# A nanobody on the loops and strands of a DUF2255 protein

The surface covered by the starting nanobody was a patch of loops and strands on a DUF2255 family protein from a Chloroflexota bacterium. It combined aliphatic side chains with an acidic loop and exposed backbone. All structures and outcomes described here were computed, and none was tested by experiment.

Target sequence: MEIETVSRDGVVHRTIIWIVADDRDAHVRSVRGARGRWYRELRDRPEGALILAGNRVPVRGVAASDAASIELVSDLLRAKYGHRSAASTESMLTPETLPTTLRLEPA

Starting nanobody: QVQLVESGGGLVQAGGSLRLSCAASGRFFDELDIGWFRQAPGKEREIVGAIDALSRSTYYADSVRGRVTISRDYAQNTVYLQMNSLKPEDTAVYYCAAAPLLRRARARRPSLWSYWGQGTQVTVSS

Here is the predicted structure of the unmutated complex.
């Protein structure tokens, strides 16, 4: 699935992302850490969207970089992707990526 | 767009089991929440259960109290509703539904579901 973000100049970008959720919240993390374009754009302008089966679903990105949230999201990433994509999952668990953990809320 | 086709309904005796199928169109099937609803004559449509697309967890209405299981077959683009220990009160038209990003709190509301199948009749005789 993709996240839609908007640059300061109003340019719309769509980026393929991994998303994880429990019963309460959905979360995302930048594999490129703080350099990730979608992460920087969403931190600057938190109003974005998820693209789900061709449907645009408005969301708001909220920092979730406290230790408990980081650990929860790391566990969810391992559970969802770890068996299918072990190397890619490990790239999502580096010190550079952990602080880029965001919660996606309905907008 | 998304098309949903239910099958597997029919007549079954009380205490019996039945498996309903919901075949979905397209490769984006795994990006949608999928729910099962039922409507008995003279009653409102009610949720039976759903699969959350984001968490992949299932949840069920209290009225079916451990008697149903929802499973997903990604290779066949199909969701199943396994119903066991059927009672005459389970007699209804059963509907498959799909929607993006409802999450559990909103899944009980039929008006929030975007795509619906035509329904399949389940009749449980005593």
């Amino acid at each position: 699935m993709e996240i839609e973000t908007v640059s300061r100049d109003g340019v719309v970008h769509r980026t393929i992302i991994w998303i994880v959720a429990d019963d309460r919240d959905a979360h995302v993390r930048s594999v490129r850490g703080a350099r990730g374009r979608w992460y920087r754009e969403l931190r600057d302008r938190p109003e974005g969207a998820l693209i789900l089966a061709g449907n645009r679903v408005p969301v708001r990105g909220v920092a979730a970089s406290d230790a408990a949230s980081i650990e929860l999201v790391s566990d969810l990433l391992r559970a969802k992707y770890g068996h299918r994509s072990a190397a890619s999952t490990e790239s999502m668990l580096t010190p550079e990526t952990l602080p880029t953990t965001l919660r996606l809320e309905p907008a | 767009q998304v098309q949903l086709v239910e099958s597997g309904g029919g007549l079954v005796q009380a205490g019996g089991s039945l498996r309903l199928s919901c075949a979905a169109s397209g490769r984006f099937f795994d990006e949608l929440d999928i729910g099962w609803f039922r409507q008995a004559p003279g009653k409102e449509r009610e949720i039976v259960g759903a699969i959350d697309a984001l968490s992949r967890s299932t949840y069920y209405a209290d009225s079916v109290r451990g008697r149903v299981t929802i499973s997903r077959d990604y290779a066949q683009n199909t969701v199943y509703l396994q119903m066991n220990s059927l009672k005459p009160e389970d007699t209804a038209v059963y509907y498959c539904a799909a929607a993006p990003l409802l999450r559990r709190a909103r899944a009980r509301r039929p008006s929030l579901w975007s795509y619906w199948g035509q329904g399949t009749q389940v009749t449980v005789s005593s």

Residues are numbered sequentially along each chain, without an antibody numbering scheme. The nanobody's CDR1 loop lay against target Met1 and Ala53, CDR2 against Ile19, Asp22 and Asp23, and CDR3 mainly against Leu52, Asn55 and Val57. Each round made replacements in the baseline, the best nanobody so far, and was judged against it.

## The aliphatic contacts of the three loops

Round 1 changed leucine 32 to valine in CDR1 and tyrosine 115 to alanine in CDR3. The leucine had rested on target Ala53, while the tyrosine only grazed target Asn55. The variant ranked lower. No reliable binding arrangement emerged, and the cost could not be divided between the two shortened side chains.

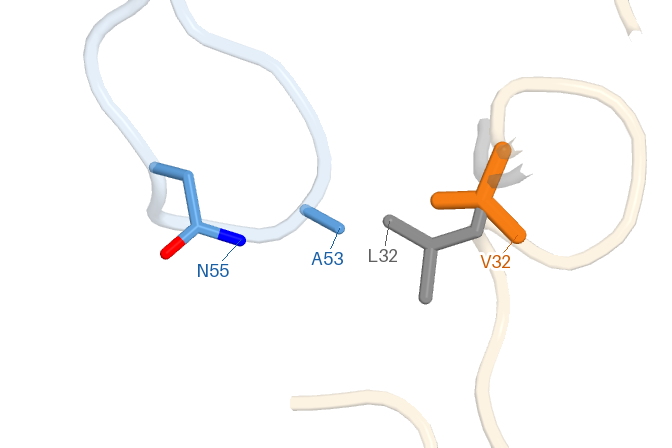
Leucine 32 to valine near target Ala53 and Asn55, with the old side chain in gray, the new one in orange and target residues in blue. These views use one predicted model apiece and draw its polar contacts as dashes; some don't hold up in repeat predictions, and the text doesn't count them.

In round 2, the replacement was leucine 101 to isoleucine, at a CDR3 position that touched target Val57. It was predicted to be damaging, and the model could not place the nanobody with confidence. Isoleucine is as hydrophobic as leucine but branches closer to the backbone, so shape may have mattered.

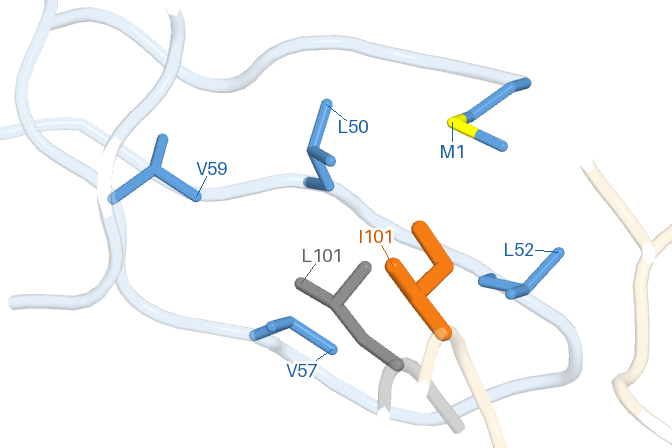
Leucine 101 to isoleucine among target Leu50, Leu52, Val57 and Val59.

Round 3 made the same exchange in CDR2, leucine 54 to isoleucine, where the leucine lay on target Ile19. This design ranked worse. Its position on the target was uncertain, suggesting that hydrophobicity alone did not satisfy this site.

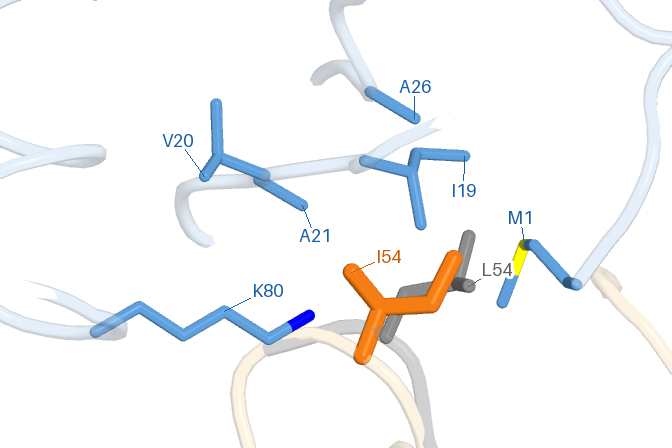
Leucine 54 to isoleucine near target Met1, Ile19 and Ala21.

Round 4 returned to the contact with target Val57, changing leucine 101 to valine. By the model, the variant was less likely to bind, and no dependable complex formed. Valine shares isoleucine's early branch and is shorter still, so it may have lacked reach.

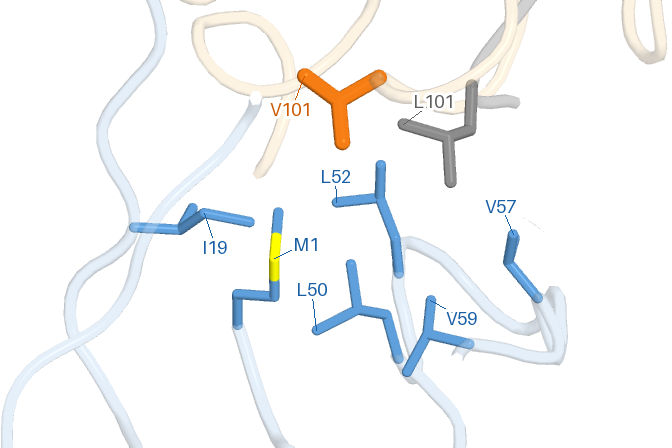
Leucine 101 to valine beside target Leu50, Leu52 and Val57.

In round 5, the same neighbor of target Val57 was changed again, leucine 101 to tryptophan. The design ranked higher and became the baseline. The indole ring settled on target Ala26 and Pro106 instead of Val57. Binder Arg103 moved its hydrogen bond from the backbone of target Asp22 to that of Arg24, and also met Pro106. A broad ring probably covered nonpolar surface that none of the three aliphatic residues could span.

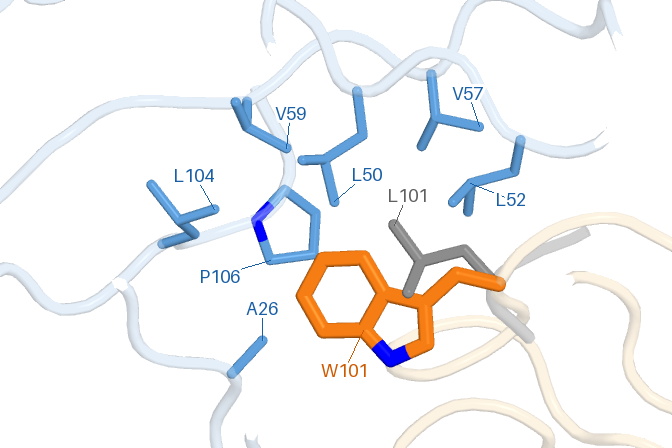
Leucine 101 to tryptophan with target Ala26, Leu50, Val57 and Pro106.

## The CDR2 and CDR1 flanks

Round 6 combined leucine 54 to glycine with serine 57 to aspartate, both in CDR2. The leucine now touched target Met1 and Ile19, and the serine hydrogen-bonded to target Asp23. The pair ranked far lower, with no convincing placement. Glycine removed a hydrophobic side chain, and aspartate brought negative charge toward an acidic loop; either could have been responsible.

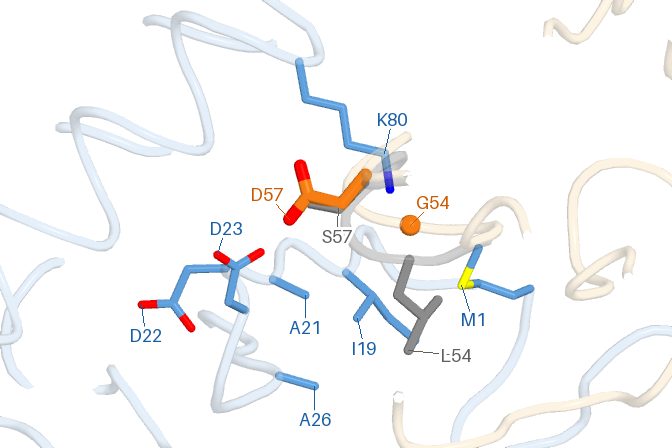
Leucine 54 to glycine and serine 57 to aspartate, laid onto the earlier design's pose near target Met1, Ile19, Asp22 and Asp23.

Two CDR1 residues that leaned on target Ala53 changed in round 7: phenylalanine 28 to glycine and leucine 32 to methionine. The result was greatly inferior by the score, and the complex was poorly defined. Both replacements added flexibility, which may have unsettled the loop.

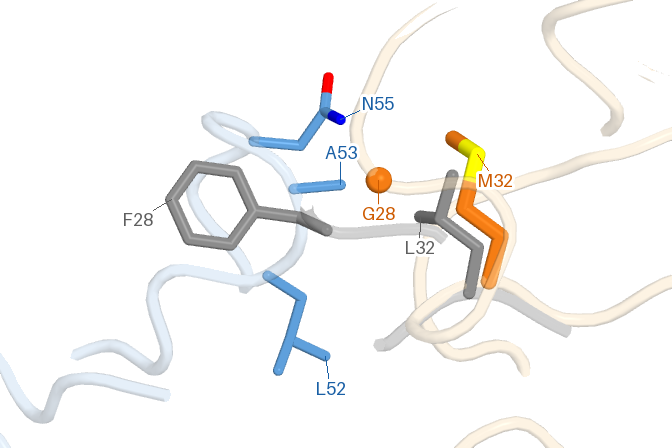
Leucine 32 to methionine and phenylalanine 28 to glycine near target Leu52, Ala53 and Asn55.

Round 8 paired leucine 54 to glutamine with tyrosine 115 to phenylalanine. The former residue had covered target Met1 and Ile19, and the latter brushed target Asn55. This design ranked much worse and found no trustworthy orientation. A polar amide plausibly suited the nonpolar patch poorly, although the missing tyrosine hydroxyl may also have counted.

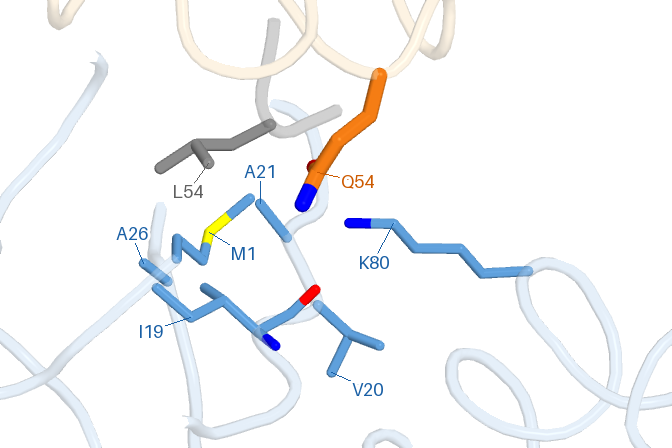
Leucine 54 to glutamine, laid onto the earlier design's pose near target Met1, Ile19 and Ala21.

## Around target Ala53 and Asn55

Round 9 changed proline 100 to alanine and serine 114 to leucine in CDR3. The proline had lain across target Leu52, Asn55 and Val57, whereas the serine had no persistent partner. Together they were predicted to be advantageous, and both were carried forward. Binder Ala100 kept only the Asn55 contact, and binder Leu114 joined it there. The leucine may have added useful cover, or the loss of proline may have relaxed the loop; the round did not separate these effects.

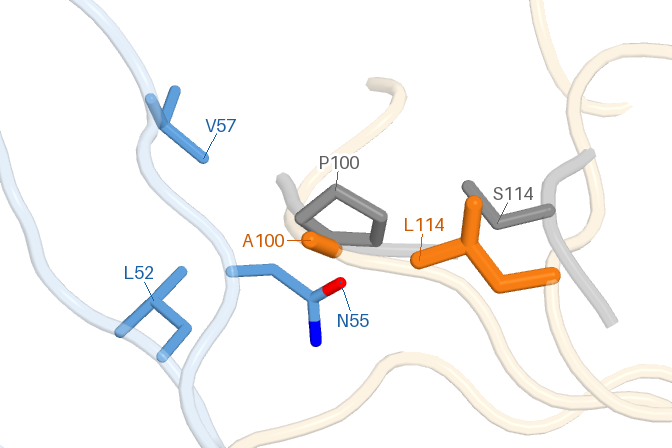
Proline 100 to alanine and serine 114 to leucine beside target Leu52, Asn55 and Val57.

In round 10, the replacements were glutamate 31 to tyrosine in CDR1 and serine 55 to valine in CDR2. The glutamate had hydrogen-bonded to the backbone of target Met1 and Ala53 while touching Met1 and Leu52. The serine sat against target Ala21 and Asp22. The model rated this variant far less likely to bind and gave it no settled position. A phenol ring probably could not reproduce the glutamate's bonds, and valine may have crowded the acidic loop.

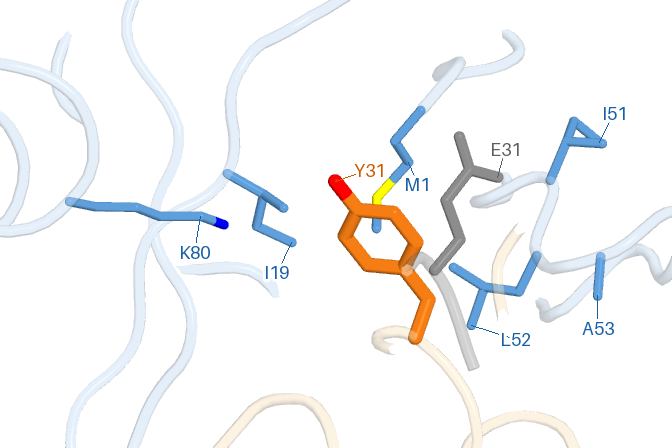
Glutamate 31 to tyrosine near target Met1, Leu52 and Ala53.

Round 11 tried phenylalanine 28 to isoleucine, at a contact with target Ala53, together with glutamate 31 to serine, which replaced the partner of the target's Met1 and Ala53 backbone. The design ranked far lower. Binder Ser31 touched target Leu52 and Ala53 but made neither hydrogen bond, and binder Ile28 had no lasting contact. Binder Ala100 also left target Asn55. Serine was probably too short to stand in for glutamate, though it was not tested alone.

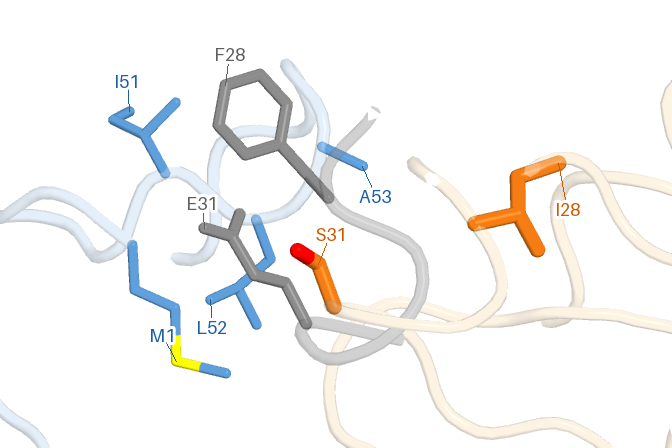
Glutamate 31 to serine and phenylalanine 28 to isoleucine near target Met1, Leu52 and Ala53.

Round 12 introduced two amides, glutamate 31 to glutamine and leucine 114 to glutamine. The glutamate bridged the target's Met1 and Ala53 backbone, and the leucine rested on target Asn55. The outcome was inferior by the score. Binder Gln31 kept the bond to Ala53 but lost that to Met1, Gln114 hydrogen-bonded to Asn55, and Ala100 gained contact with target Leu52. These gains apparently did not offset the loss of the carboxylate, the leucine or both.

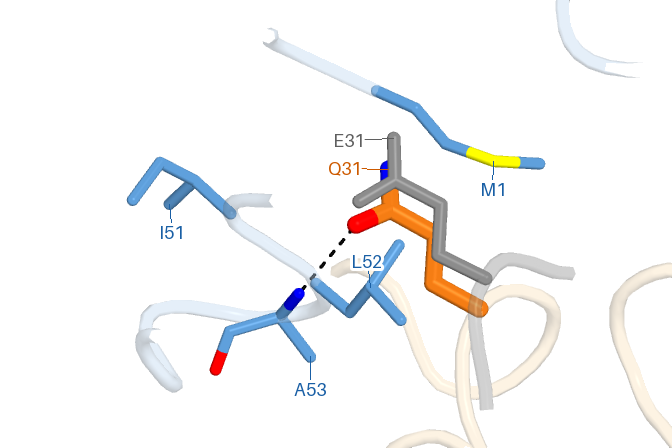
Glutamate 31 to glutamine with target Met1, Ile51, Leu52 and Ala53.

Round 13 made a single replacement next to target Ala53, leucine 32 to isoleucine. It was predicted to be severely damaging, and the nanobody could no longer be placed reliably. Together with the valine and methionine variants, this suggested that the site depended on leucine's particular shape.

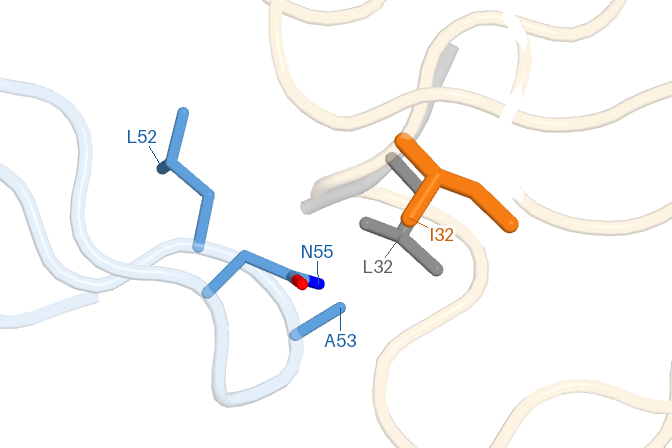
Leucine 32 to isoleucine beside target Leu52, Ala53 and Asn55.

Round 14 enlarged two residues, glutamate 31 to tryptophan and alanine 100 to isoleucine. The glutamate had held the target backbone at Met1 and Ala53, and the alanine touched target Asn55. The variant ranked far worse, without a credible complex. Crowding was a possible cause, as was the loss of the carboxylate, common to every variant at position 31.

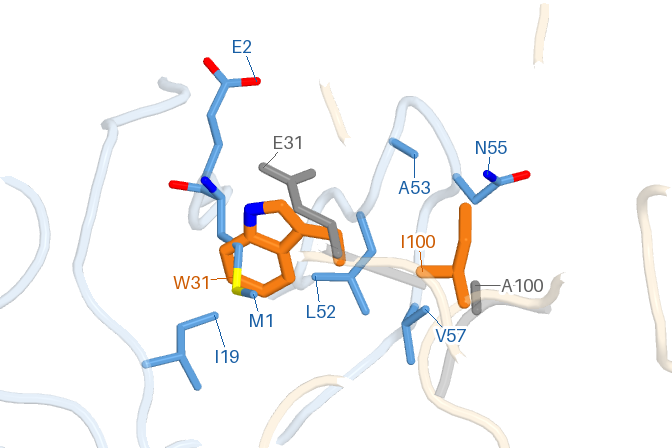
Glutamate 31 to tryptophan and alanine 100 to isoleucine, laid onto the earlier design's pose near target Met1, Leu52, Ala53 and Asn55.

## The helical edge and neighboring loops

Round 15 combined phenylalanine 28 to isoleucine with arginine 56 to glutamate in CDR2. The phenylalanine lay on target Ala53, and the arginine against target Lys80, in a helix. The design ranked better, and both replacements entered the baseline. Binder Glu56 stayed against Lys80 and formed a salt bridge with target Arg84, while binder Ile28 only skimmed Ala53.

Elsewhere in the binder, the Leu54 backbone gained a hydrogen bond to target Lys80, Glu31 and Leu32 added contacts with target Ala53 and Leu52 respectively, and Ala100 left target Asn55. Reversing the charge beside two basic residues was the likeliest explanation, although neither replacement was tested alone.

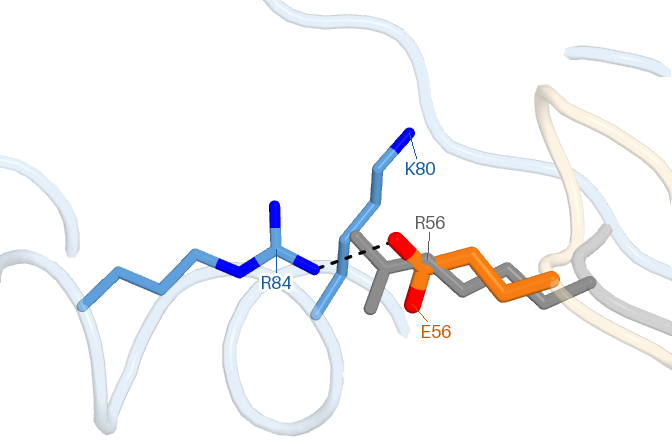
Arginine 56 to glutamate facing target Lys80 and Arg84.

In round 16, leucine 54 to isoleucine accompanied leucine 114 to serine. The first leucine touched target Met1 and Ile19, with its backbone bonded to Lys80; the second touched target Asn55. The variant was less likely to bind, by the model. Binder Ile54 kept those interactions and added target Val20 and Ala21. Binder Ser114 lost Asn55 as Ala100 regained it, and Trp101 lost target Pro106. The additional contacts in CDR2 may have come at the expense of the fit of CDR3.

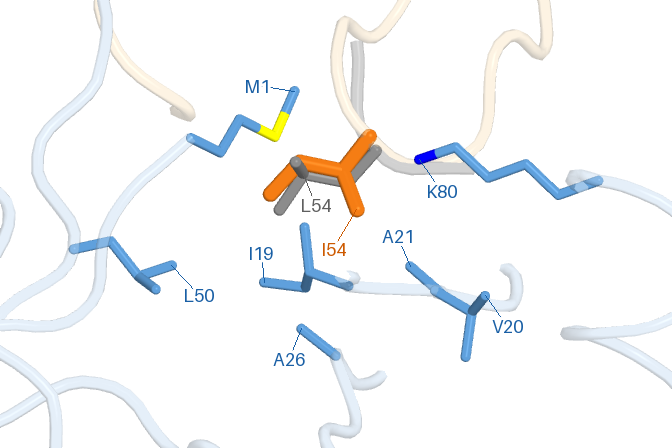
Leucine 54 to isoleucine among target Met1, Ile19, Val20, Ala21 and Lys80.

Round 17 paired isoleucine 28 to glycine, at the faint contact with target Ala53, with leucine 54 to isoleucine, over target Met1 and Ile19. It ranked lower. Binder Gly28 still grazed Ala53, and Ile54 again reached target Val20 and Ala21. However, binder Glu31 no longer pressed on Ala53, Leu32 lost target Leu52, and Trp101 again lost target Pro106. That repeated loss hinted that isoleucine at 54 shifted the nanobody's seating.

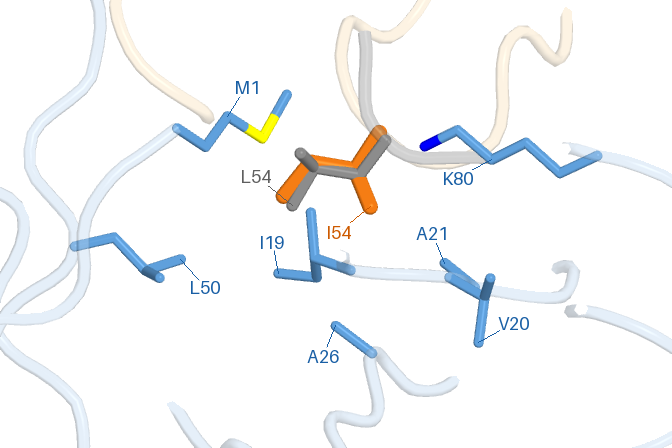
Leucine 54 to isoleucine with target Ile19, Val20, Ala21 and Lys80.

Round 18 changed arginine 27 to lysine and leucine 32 to isoleucine in CDR1. Both original residues touched target Ala53, and the leucine also met target Leu52. The design was markedly inferior by the score, and its docking was uncertain. Isoleucine alone had been as costly in round 13, so little could be inferred about the lysine.

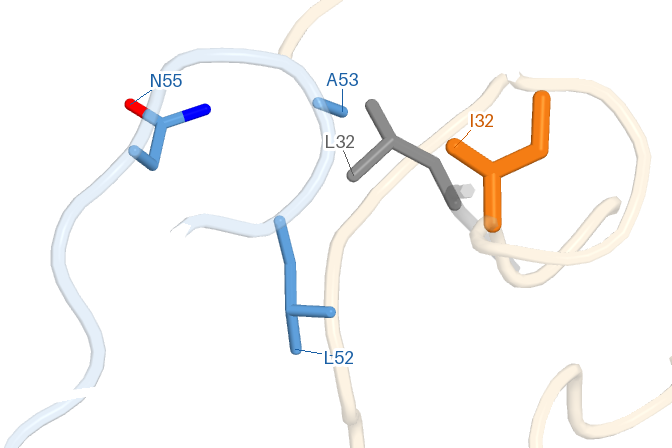
Leucine 32 to isoleucine near target Leu52, Ala53 and Asn55.

Round 19 joined leucine 54 to tyrosine with tyrosine 115 to asparagine. The leucine lay on target Met1 and Ile19 with its backbone bonded to Lys80, and the tyrosine by now hydrogen-bonded to target Asn55. The pair ranked far lower and yielded no secure placement. The ring may have fitted poorly in leucine's space, and asparagine may have been too short to preserve the hydrogen bond.

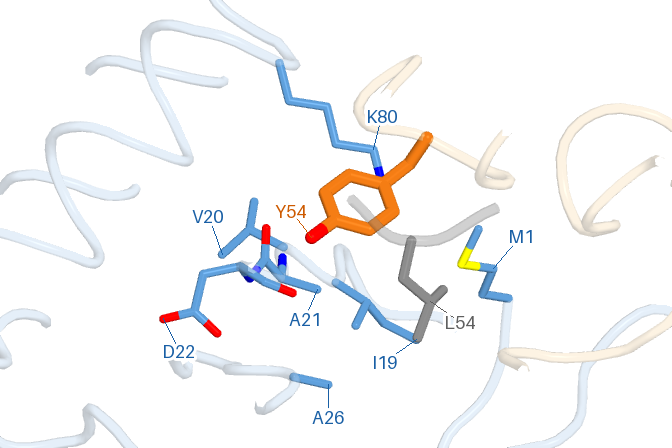
Leucine 54 to tyrosine, laid onto the earlier design's pose near target Met1, Ile19, Ala21 and Lys80.

## The interface as a whole

The best design was that of round 15, which ranked far higher than the start and had a confidently predicted interface. It carried phenylalanine 28 to isoleucine, arginine 56 to glutamate, proline 100 to alanine, leucine 101 to tryptophan and serine 114 to leucine.

Final nanobody: QVQLVESGGGLVQAGGSLRLSCAASGRIFDELDIGWFRQAPGKEREIVGAIDALSESTYYADSVRGRVTISRDYAQNTVYLQMNSLKPEDTAVYYCAAAAWLRRARARRPSLWLYWGQGTQVTVSS

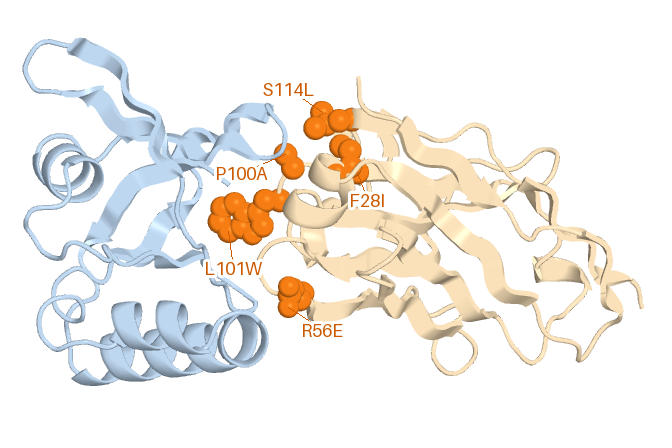
The whole final complex, with the target in pale blue, the binder in pale orange and side chains that differ from the start as orange spheres.

The predictions favored a large aromatic residue at binder position 101, covering target Ala26, Leu50 and Pro106, with binder Arg103 bonded to the nearby Arg24 backbone. They favored leucine at 32, against target Leu52 and Ala53, and at 54, against target Met1 and Ile19. On evidence from paired replacements, they also preferred glutamate at 31 for the exposed target backbone, glutamate at 56 for target Lys80 and Arg84, and binder Leu114 and Tyr115 around target Asn55.

The clearest thing to avoid was a side chain branched next to the backbone: isoleucine at 32, 54 or 101, or valine at 101, each lowered the ranking on its own. Every design that gave up binder Glu31 also ranked lower. In the model, this surface called for matching shape and charge, and added contacts alone did not ensure a better design.